# Designing a minibinder for an HxlR family regulator

The target is a bacterial transcriptional regulator of the HxlR family.

Target sequence: MLKDVTSPWGVLLLIVLMGDVRRFSELRRMVGGVSEKMLSQTLKRLEAHGLVHRKSYETVPPHVEYSLTPLGRIVGERVEALADCIDTILPDILDARRSPPSPKHAYPDLASTDDPVTRL

Starting binder: SGKTPREILIEANKAVIADPRLNRAYSALAEEAARRIEKTGLSEQEKFIPEIFAEAAIAVILVLIDRYERSQ

Predicted structure:
């Protein structure tokens, strides 16, 4: 239904292209596990929204290169900033929401098991 | 920590693609985000940017939570 527009392939392709101009075969290898049709459809969608530029070469065999437009680079940079923010903050939030550690009864090598009555 | 933002995004999205459990969680959250964005009344062209940001955030969040849980 809406799944085609919410695929992780779009973000992955956008970010891979932040690094360099890529041929279609390079993108397929770097992404892995994607059908040629799905990859082509995702690239066409990114191109249609003005984030990706496609250049055809009249070689034998012909090949195609993909790059980010100026808008695509701006969007990619902001996506990177968002990821950095999440990576910085989320682990601390997860740690802060945990219960405080128990007293160090389980950490010493010398757990006292010969006095069970006093532990009640 | 120690990873560039680009590496974080590449690794997170690859993990979501490769792991069926993460992929199912990603799909459920991304579909809900898309439904919420649809309710805003934005055009198809206008929805594309918030969808890209939502998708990126979901992938990174899911992978960080999964890694945190495995490390406990």
């Amino acid at each position: 239904m809406l799944k085609d527009v919410t695929s992780p392939w779009g973000v992955l392709l956008l970010i891979v292209l932040m690094g360099d101009v890529r041929r279609f075969s390079e993108l397929r290898r770097m992404v892995g596990g994607v059908s040629e049709k799905m990859l082509s459809q995702t690239l066409k969608r990114l191109e249609a929204h003005g984030l990706v530029h496609r250049k055809s070469y009249e070689t034998v065999p012909p090949h195609v290169e993909y790059s980010l437009t100026p808008l695509g680079r701006i969007v990619g940079e902001r996506v990177e900033a968002l990821a950095d923010c999440i990576d910085t903050i989320l682990p601390d939030i997860l740690d802060a929401r945990r219960s405080p550690p128990s007293p160090k009864h389980a950490y010493p090598d010398l757990a006292s098991t010969d006095d069970p009555v006093t532990r009640l | 920590s120690g990873k560039t933002p680009r590496e974080i995004l590449i690794e997170a999205n690859k993990a979501v693609i490769a792991d069926p459990r993460l992929n199912r969680a990603y799909s459920a959250l991304a579909e809900e985000a898309a439904r919420r964005i649809e309710k805003t009344g934005l055009s198809e062209q206008e929805k594309f940017i918030p969808e890209i940001f939502a998708e990126a955030a979901i992938a990174v969040i899911l992978v960080l939570i999964d890694r945190y849980e495995r490390s406990q």

Every structure and binding outcome here comes from computation, with nothing measured.

## Step 1: E51Q and A56L

What happens when binder helix 3 takes E51Q and A56L?

Result: The pair is a large predicted loss against the starting design. Q51 settles against the target's V5, which glutamate only grazes. Alanine 56 rests on target V11, while leucine also reaches V79 and L82. The binder's F53 loses target L82 and its K14 loses target L12, suggesting that the added bulk displaces existing packing.

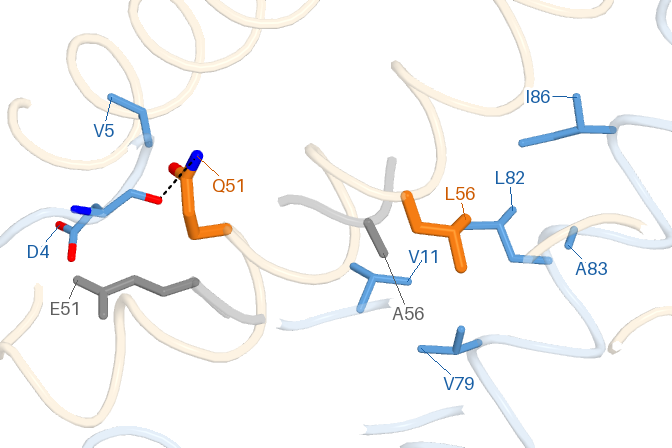
A56L and E51Q near target V5, V11, V79 and L82, with old side chains gray, new ones orange and target residues blue. In every panel, a dashed line is a polar contact in that particular model; the description keeps to bonds found in a majority of the models.

## Step 2: I17V and E44D

How does the binder fare with I17V in helix 1 and E44D in helix 3?

Result: It is predicted to bind much worse. Valine gives up isoleucine's contacts with target P8 and W9, and aspartate loses a faint touch on target R45 and H49. The pose shifts, and binder I10, N13 and K14 each lose a contact. Shortening the better-packed position 17 is the likelier cause.

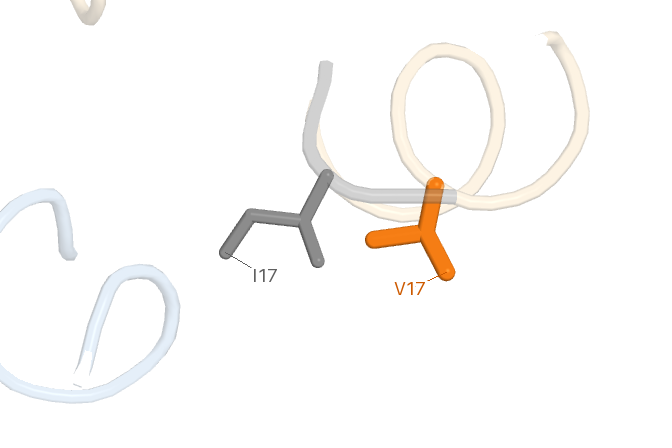
I17V, with the old binder laid onto the new pose and no target residue close enough to draw.

## Step 3: A56M and A57G

What do A56M and A57G, neighbors in helix 3, bring?

Result: They are expected to reduce affinity sharply. Methionine extends beyond target V11 to V79, L82 and A83, but binder F53 and K14 lose the same contacts as in step 1. Position 57 only skims the target before and after, though glycine may weaken the helix.

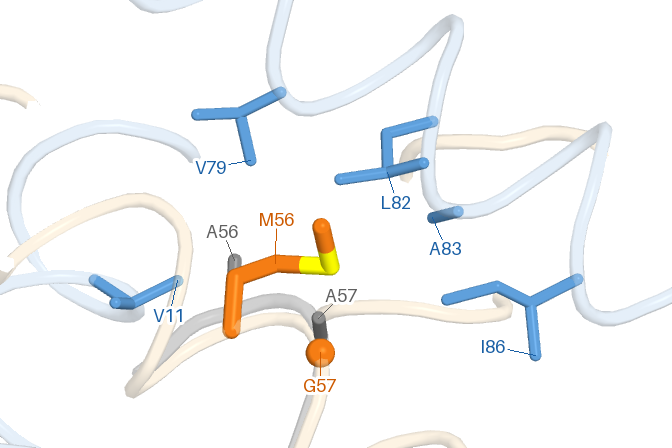
A56M and A57G near target V11, V79, L82, A83 and I86.

## Step 4: A56W

What does A56W do on its own?

Result: It is computed to be highly unfavorable. With tryptophan replacing the methyl group beside target V11, no reliable binding pose emerges. All three enlargements of position 56 fit the inference that space here is tight, although only this one is isolated.

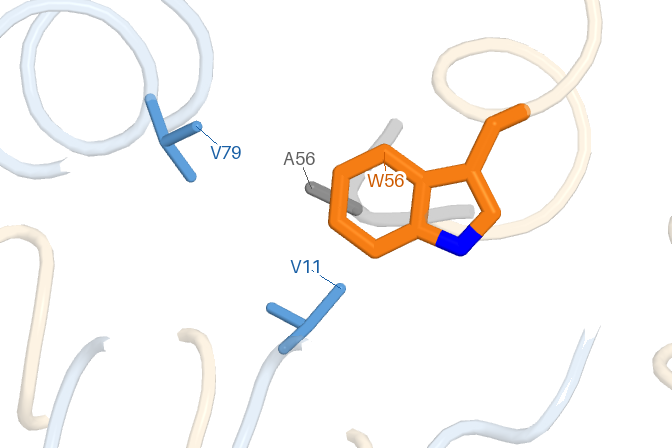
A56W laid onto the earlier design's pose, near target V11 and V79.

## Step 5: L9H and Q45L

How do L9H in helix 1 and Q45L in helix 3 compare with the running best?

Result: The variant ranks far lower, and its placement is uncertain. The original L9 nestles among target I15, V79, E80 and A83, whereas Q45 only brushes target A48 and H49. Putting polar histidine into that mostly nonpolar patch is probably the greater cost.

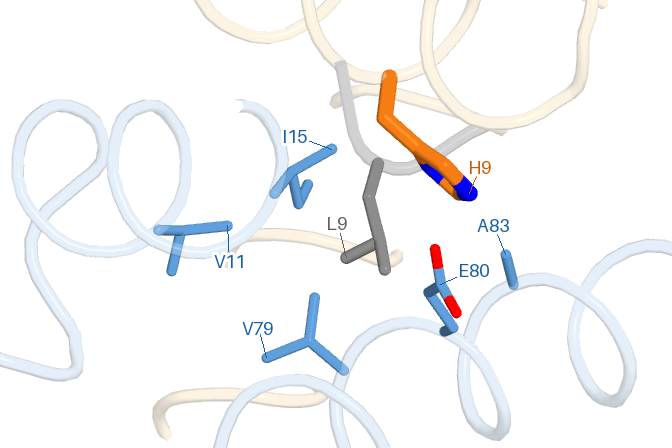
L9H among target V11, I15, V79, E80 and A83.

## Step 6: Y26L and F48G

What follows from Y26L in helix 2 and F48G in helix 3?

Result: A large predicted loss follows, with no dependable pose. Y26 ordinarily lies against target T6, S7 and P8 and hydrogen-bonds to the T6 backbone, a bond leucine's side chain cannot make. Glycine removes the ring that covers target R45, L46, H49 and L51. Either loss could be responsible.

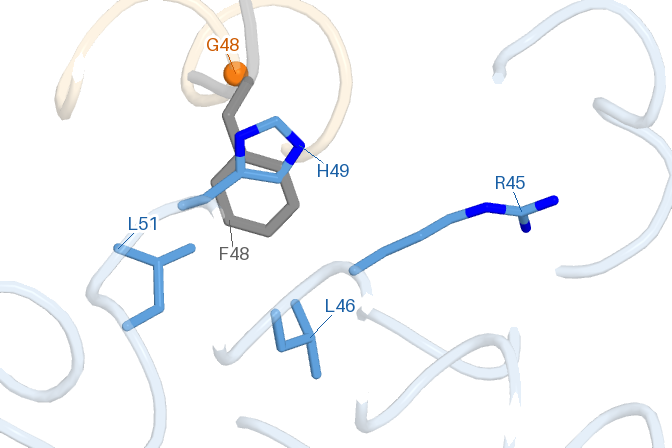
F48G beside target R45, L46, H49 and L51.

## Step 7: E51K

How does the charge reversal E51K in helix 3 fare?

Result: It is predicted to bind better and becomes the running best. Glutamate grazes target V5 and lysine has no steady partner, so direct contacts do not explain the gain. Elsewhere, binder S1 and Q45 gain hydrogen bonds to target D87 and the H49 backbone, respectively, while binder E55 loses its bond to the target's T6 backbone.

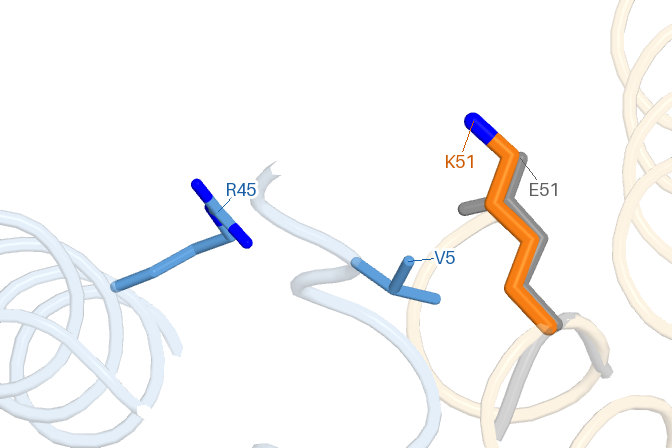
E51K near target V5 and R45.

## Step 8: N13K and F48W

What comes of adding N13K in helix 1 and F48W in helix 3?

Result: The pair ranks far below the running best. Lysine hydrogen-bonds to the target's P8 backbone but loses asparagine's contact with V11. Tryptophan bonds to target H49 and reaches V75, yet leaves R45 and L46. Binder K14, Y26 and I49 also lose packing, which the new hydrogen bonds apparently cannot offset.

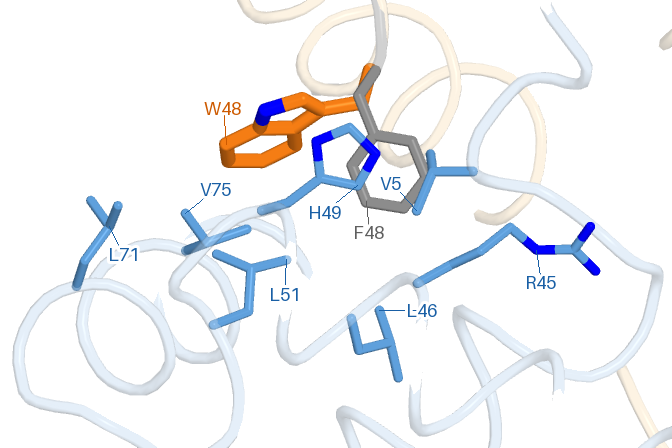
F48W among target R45, L46, H49, L51 and V75.

## Step 9: I17L

What is the effect of I17L in helix 1?

Result: Predicted binding is about the same, so I17 stays. Leucine keeps the contacts with target P8 and W9, suggesting that either branching pattern suits a hydrophobic residue of this size.

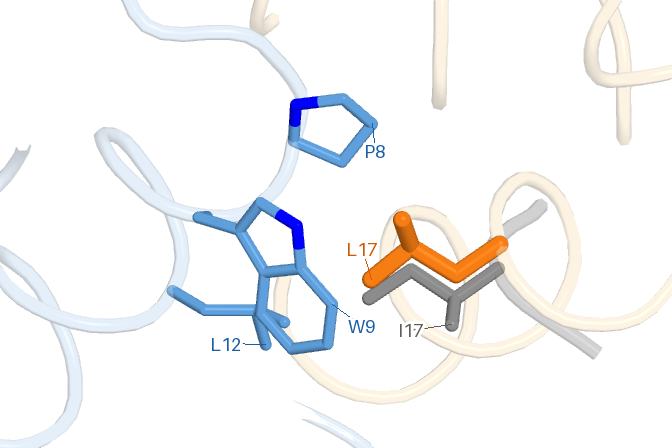
I17L beside target P8, W9 and L12.

## Step 10: E44P

How does E44P in helix 3 rank?

Result: It ranks level with the running best and is not kept. Both residues only skim target H49. Proline often disrupts helices, but may be tolerated here because it sits near the start of one.

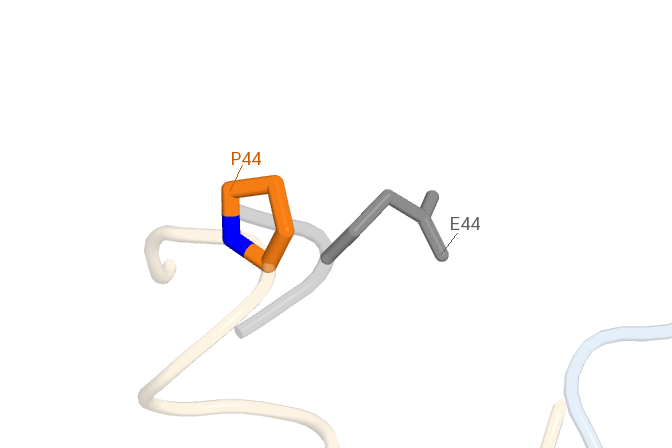
E44P, with no target residue close enough to draw.

## Step 11: S1T and I17M

What do S1T at the N-terminus and I17M in helix 1 do together?

Result: They are expected to reduce affinity. Threonine keeps the backbone hydrogen bond to target D87 but loses serine's side-chain bond. Flexible methionine still meets target P8 and W9. Binder E31 gains target K3, while contacts with target L12 and R98 are lost. Neither substitution can be singled out.

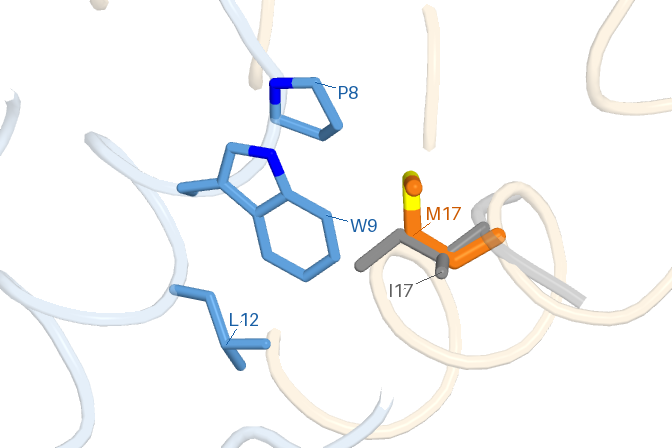
I17M beside target P8, W9 and L12.

## Step 12: E44R

How does the binder respond to E44R?

Result: Computed binding hardly changes, and E44 stays. Arginine trades a faint touch on target H49 for a salt bridge with D4, and the binder gains contacts at target T6. Losses at target V75 and R98 may cancel these additions.

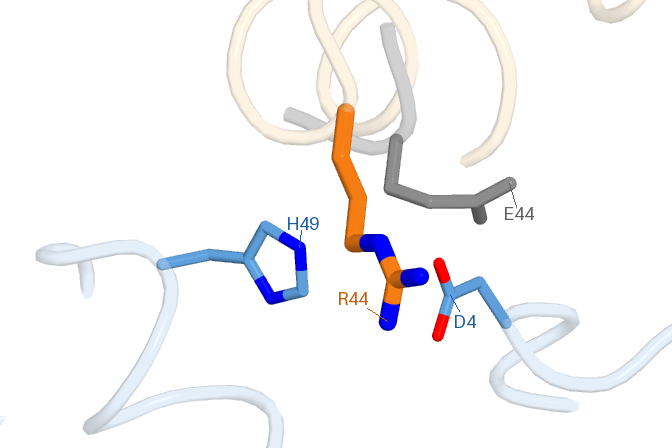
E44R near target D4 and H49.

## Step 13: R6L and L9I

What happens with R6L and L9I, both in helix 1?

Result: The variant is predicted to bind far worse. Leucine 6 still touches target I15 and E80, but loses M18 and cannot form arginine's salt bridge to E80. Isoleucine 9 keeps target I15, V79 and A83 but loses E80. Binder S1, K14 and Q72 lose contacts too, so the weakened hold around target E80 may spread.

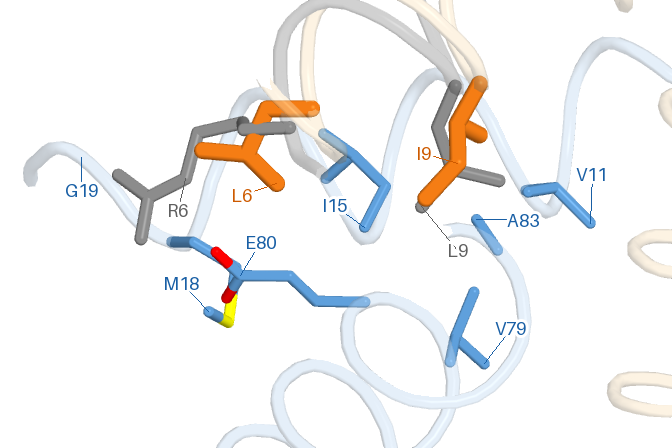
R6L and L9I near target I15, M18, V79, E80 and A83.

## Step 14: I8V

What does I8V in helix 1 change?

Result: The prediction is essentially neutral, and I8 stays. The smaller valine still rests on target D87. Binder L64 gains target P91, while binder Y68 loses hydrogen bonds to target L94 and R98.

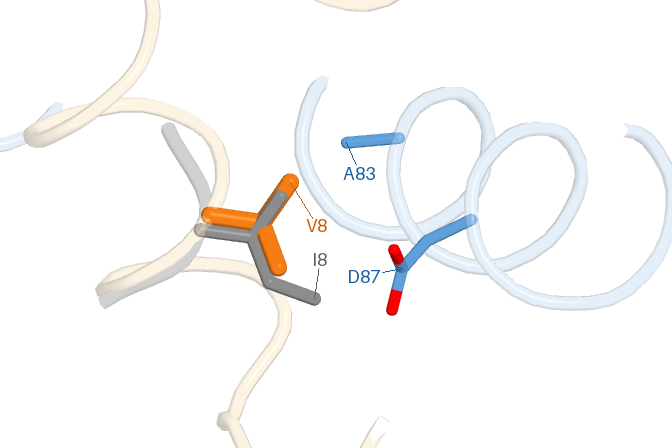
I8V beside target A83 and D87.

## Step 15: I8L and N13L

How do I8L and N13L in helix 1 fare?

Result: They give a predicted gain and join E51K in the running best. L8 stays against target D87, and L13 keeps asparagine's partners, target P8, V11 and L12. Leucine plausibly suits that nonpolar patch better than an amide, though neither substitution is tested alone. Binder I52 replaces A56 against target V11, binder L64 gains target D87, and binder R6 leaves target I15.

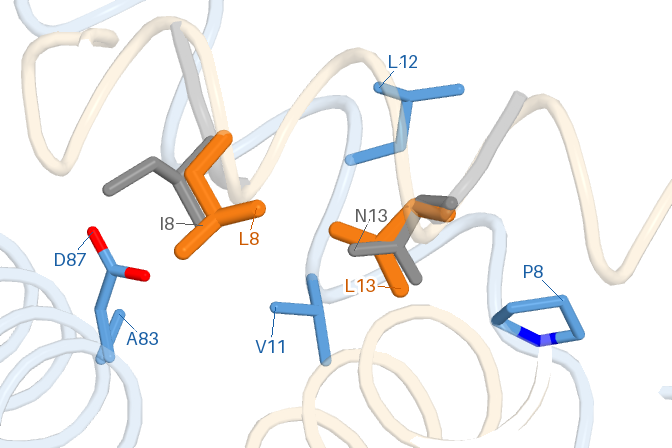
N13L and I8L near target P8, V11, L12, A83 and D87.

## Step 16: R36E and E55Y

What is the outcome of R36E in helix 2 and E55Y in helix 3?

Result: Expected affinity is about unchanged, so neither is kept. Position 36 has no steady target contact either way. Tyrosine 55 exchanges glutamate's contact with target T6 for S7 and a hydrogen bond to D4, which also forms a salt bridge with binder K51. As in step 12, engaging target D4 brings no net advantage.

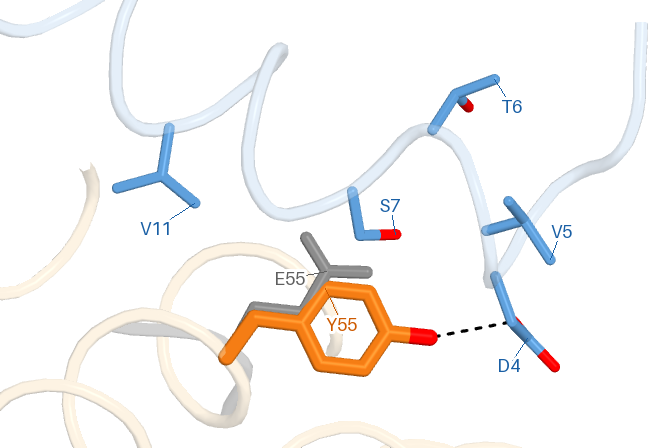
E55Y near target D4, T6 and S7.

## Step 17: Q72W

What does Q72W do at the binder's C-terminus?

Result: It ranks alongside the running best, and Q72 stays. Tryptophan drops glutamine's hydrogen bond and packing with target R98 and finds no steady replacement, suggesting that this terminal contact contributes little.

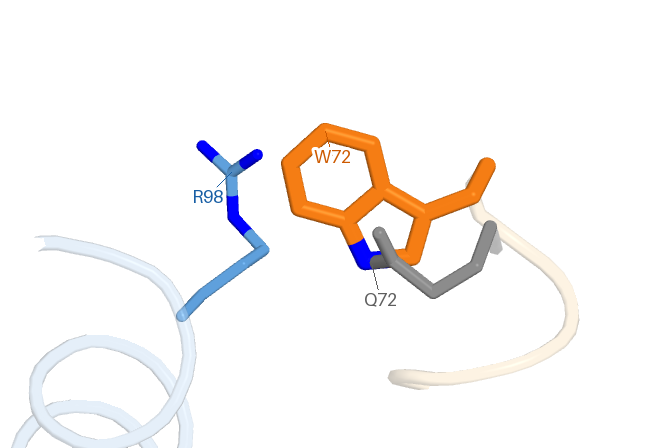
Q72W near target R98.

## What does this target want from a binder?

The best design comes from step 15 and carries I8L, N13L and E51K. It has a confidently modelled interface and is predicted to bind far better than the start.

Final binder: SGKTPRELLIEALKAVIADPRLNRAYSALAEEAARRIEKTGLSEQEKFIPKIFAEAAIAVILVLIDRYERSQ

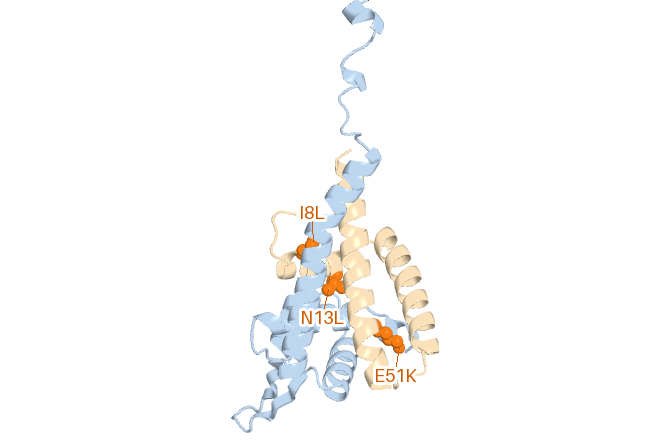
The final complex, with the target pale blue, the binder pale orange and the side chains that differ from the start as orange spheres.

The predictions favor closely fitted hydrophobic side chains on binder helix 1: L9 against target I15, V79 and A83, L13 against P8, V11 and L12, and isoleucine or leucine at 17 against P8 and W9. On helix 3, they favor keeping F48 against target L46, H49 and L51. Binder F53, V60, I61 and L64 continue the packing along target V79, L82, I86 and L90, though they are never varied.

The favored design also retains Y26 on target P8, R6 paired with target E80, and S1 bonded to target D87, and has lysine at 51. Binder positions 8, 44 and 72 appear more tolerant.

The predictions argue against bulk at binder position 56. From paired substitutions, they also caution against shortening 17, placing histidine at 9 or lysine at 13, replacing F48, and removing the charge at 6. Extra contacts seem to offer little when established packing is lost in exchange.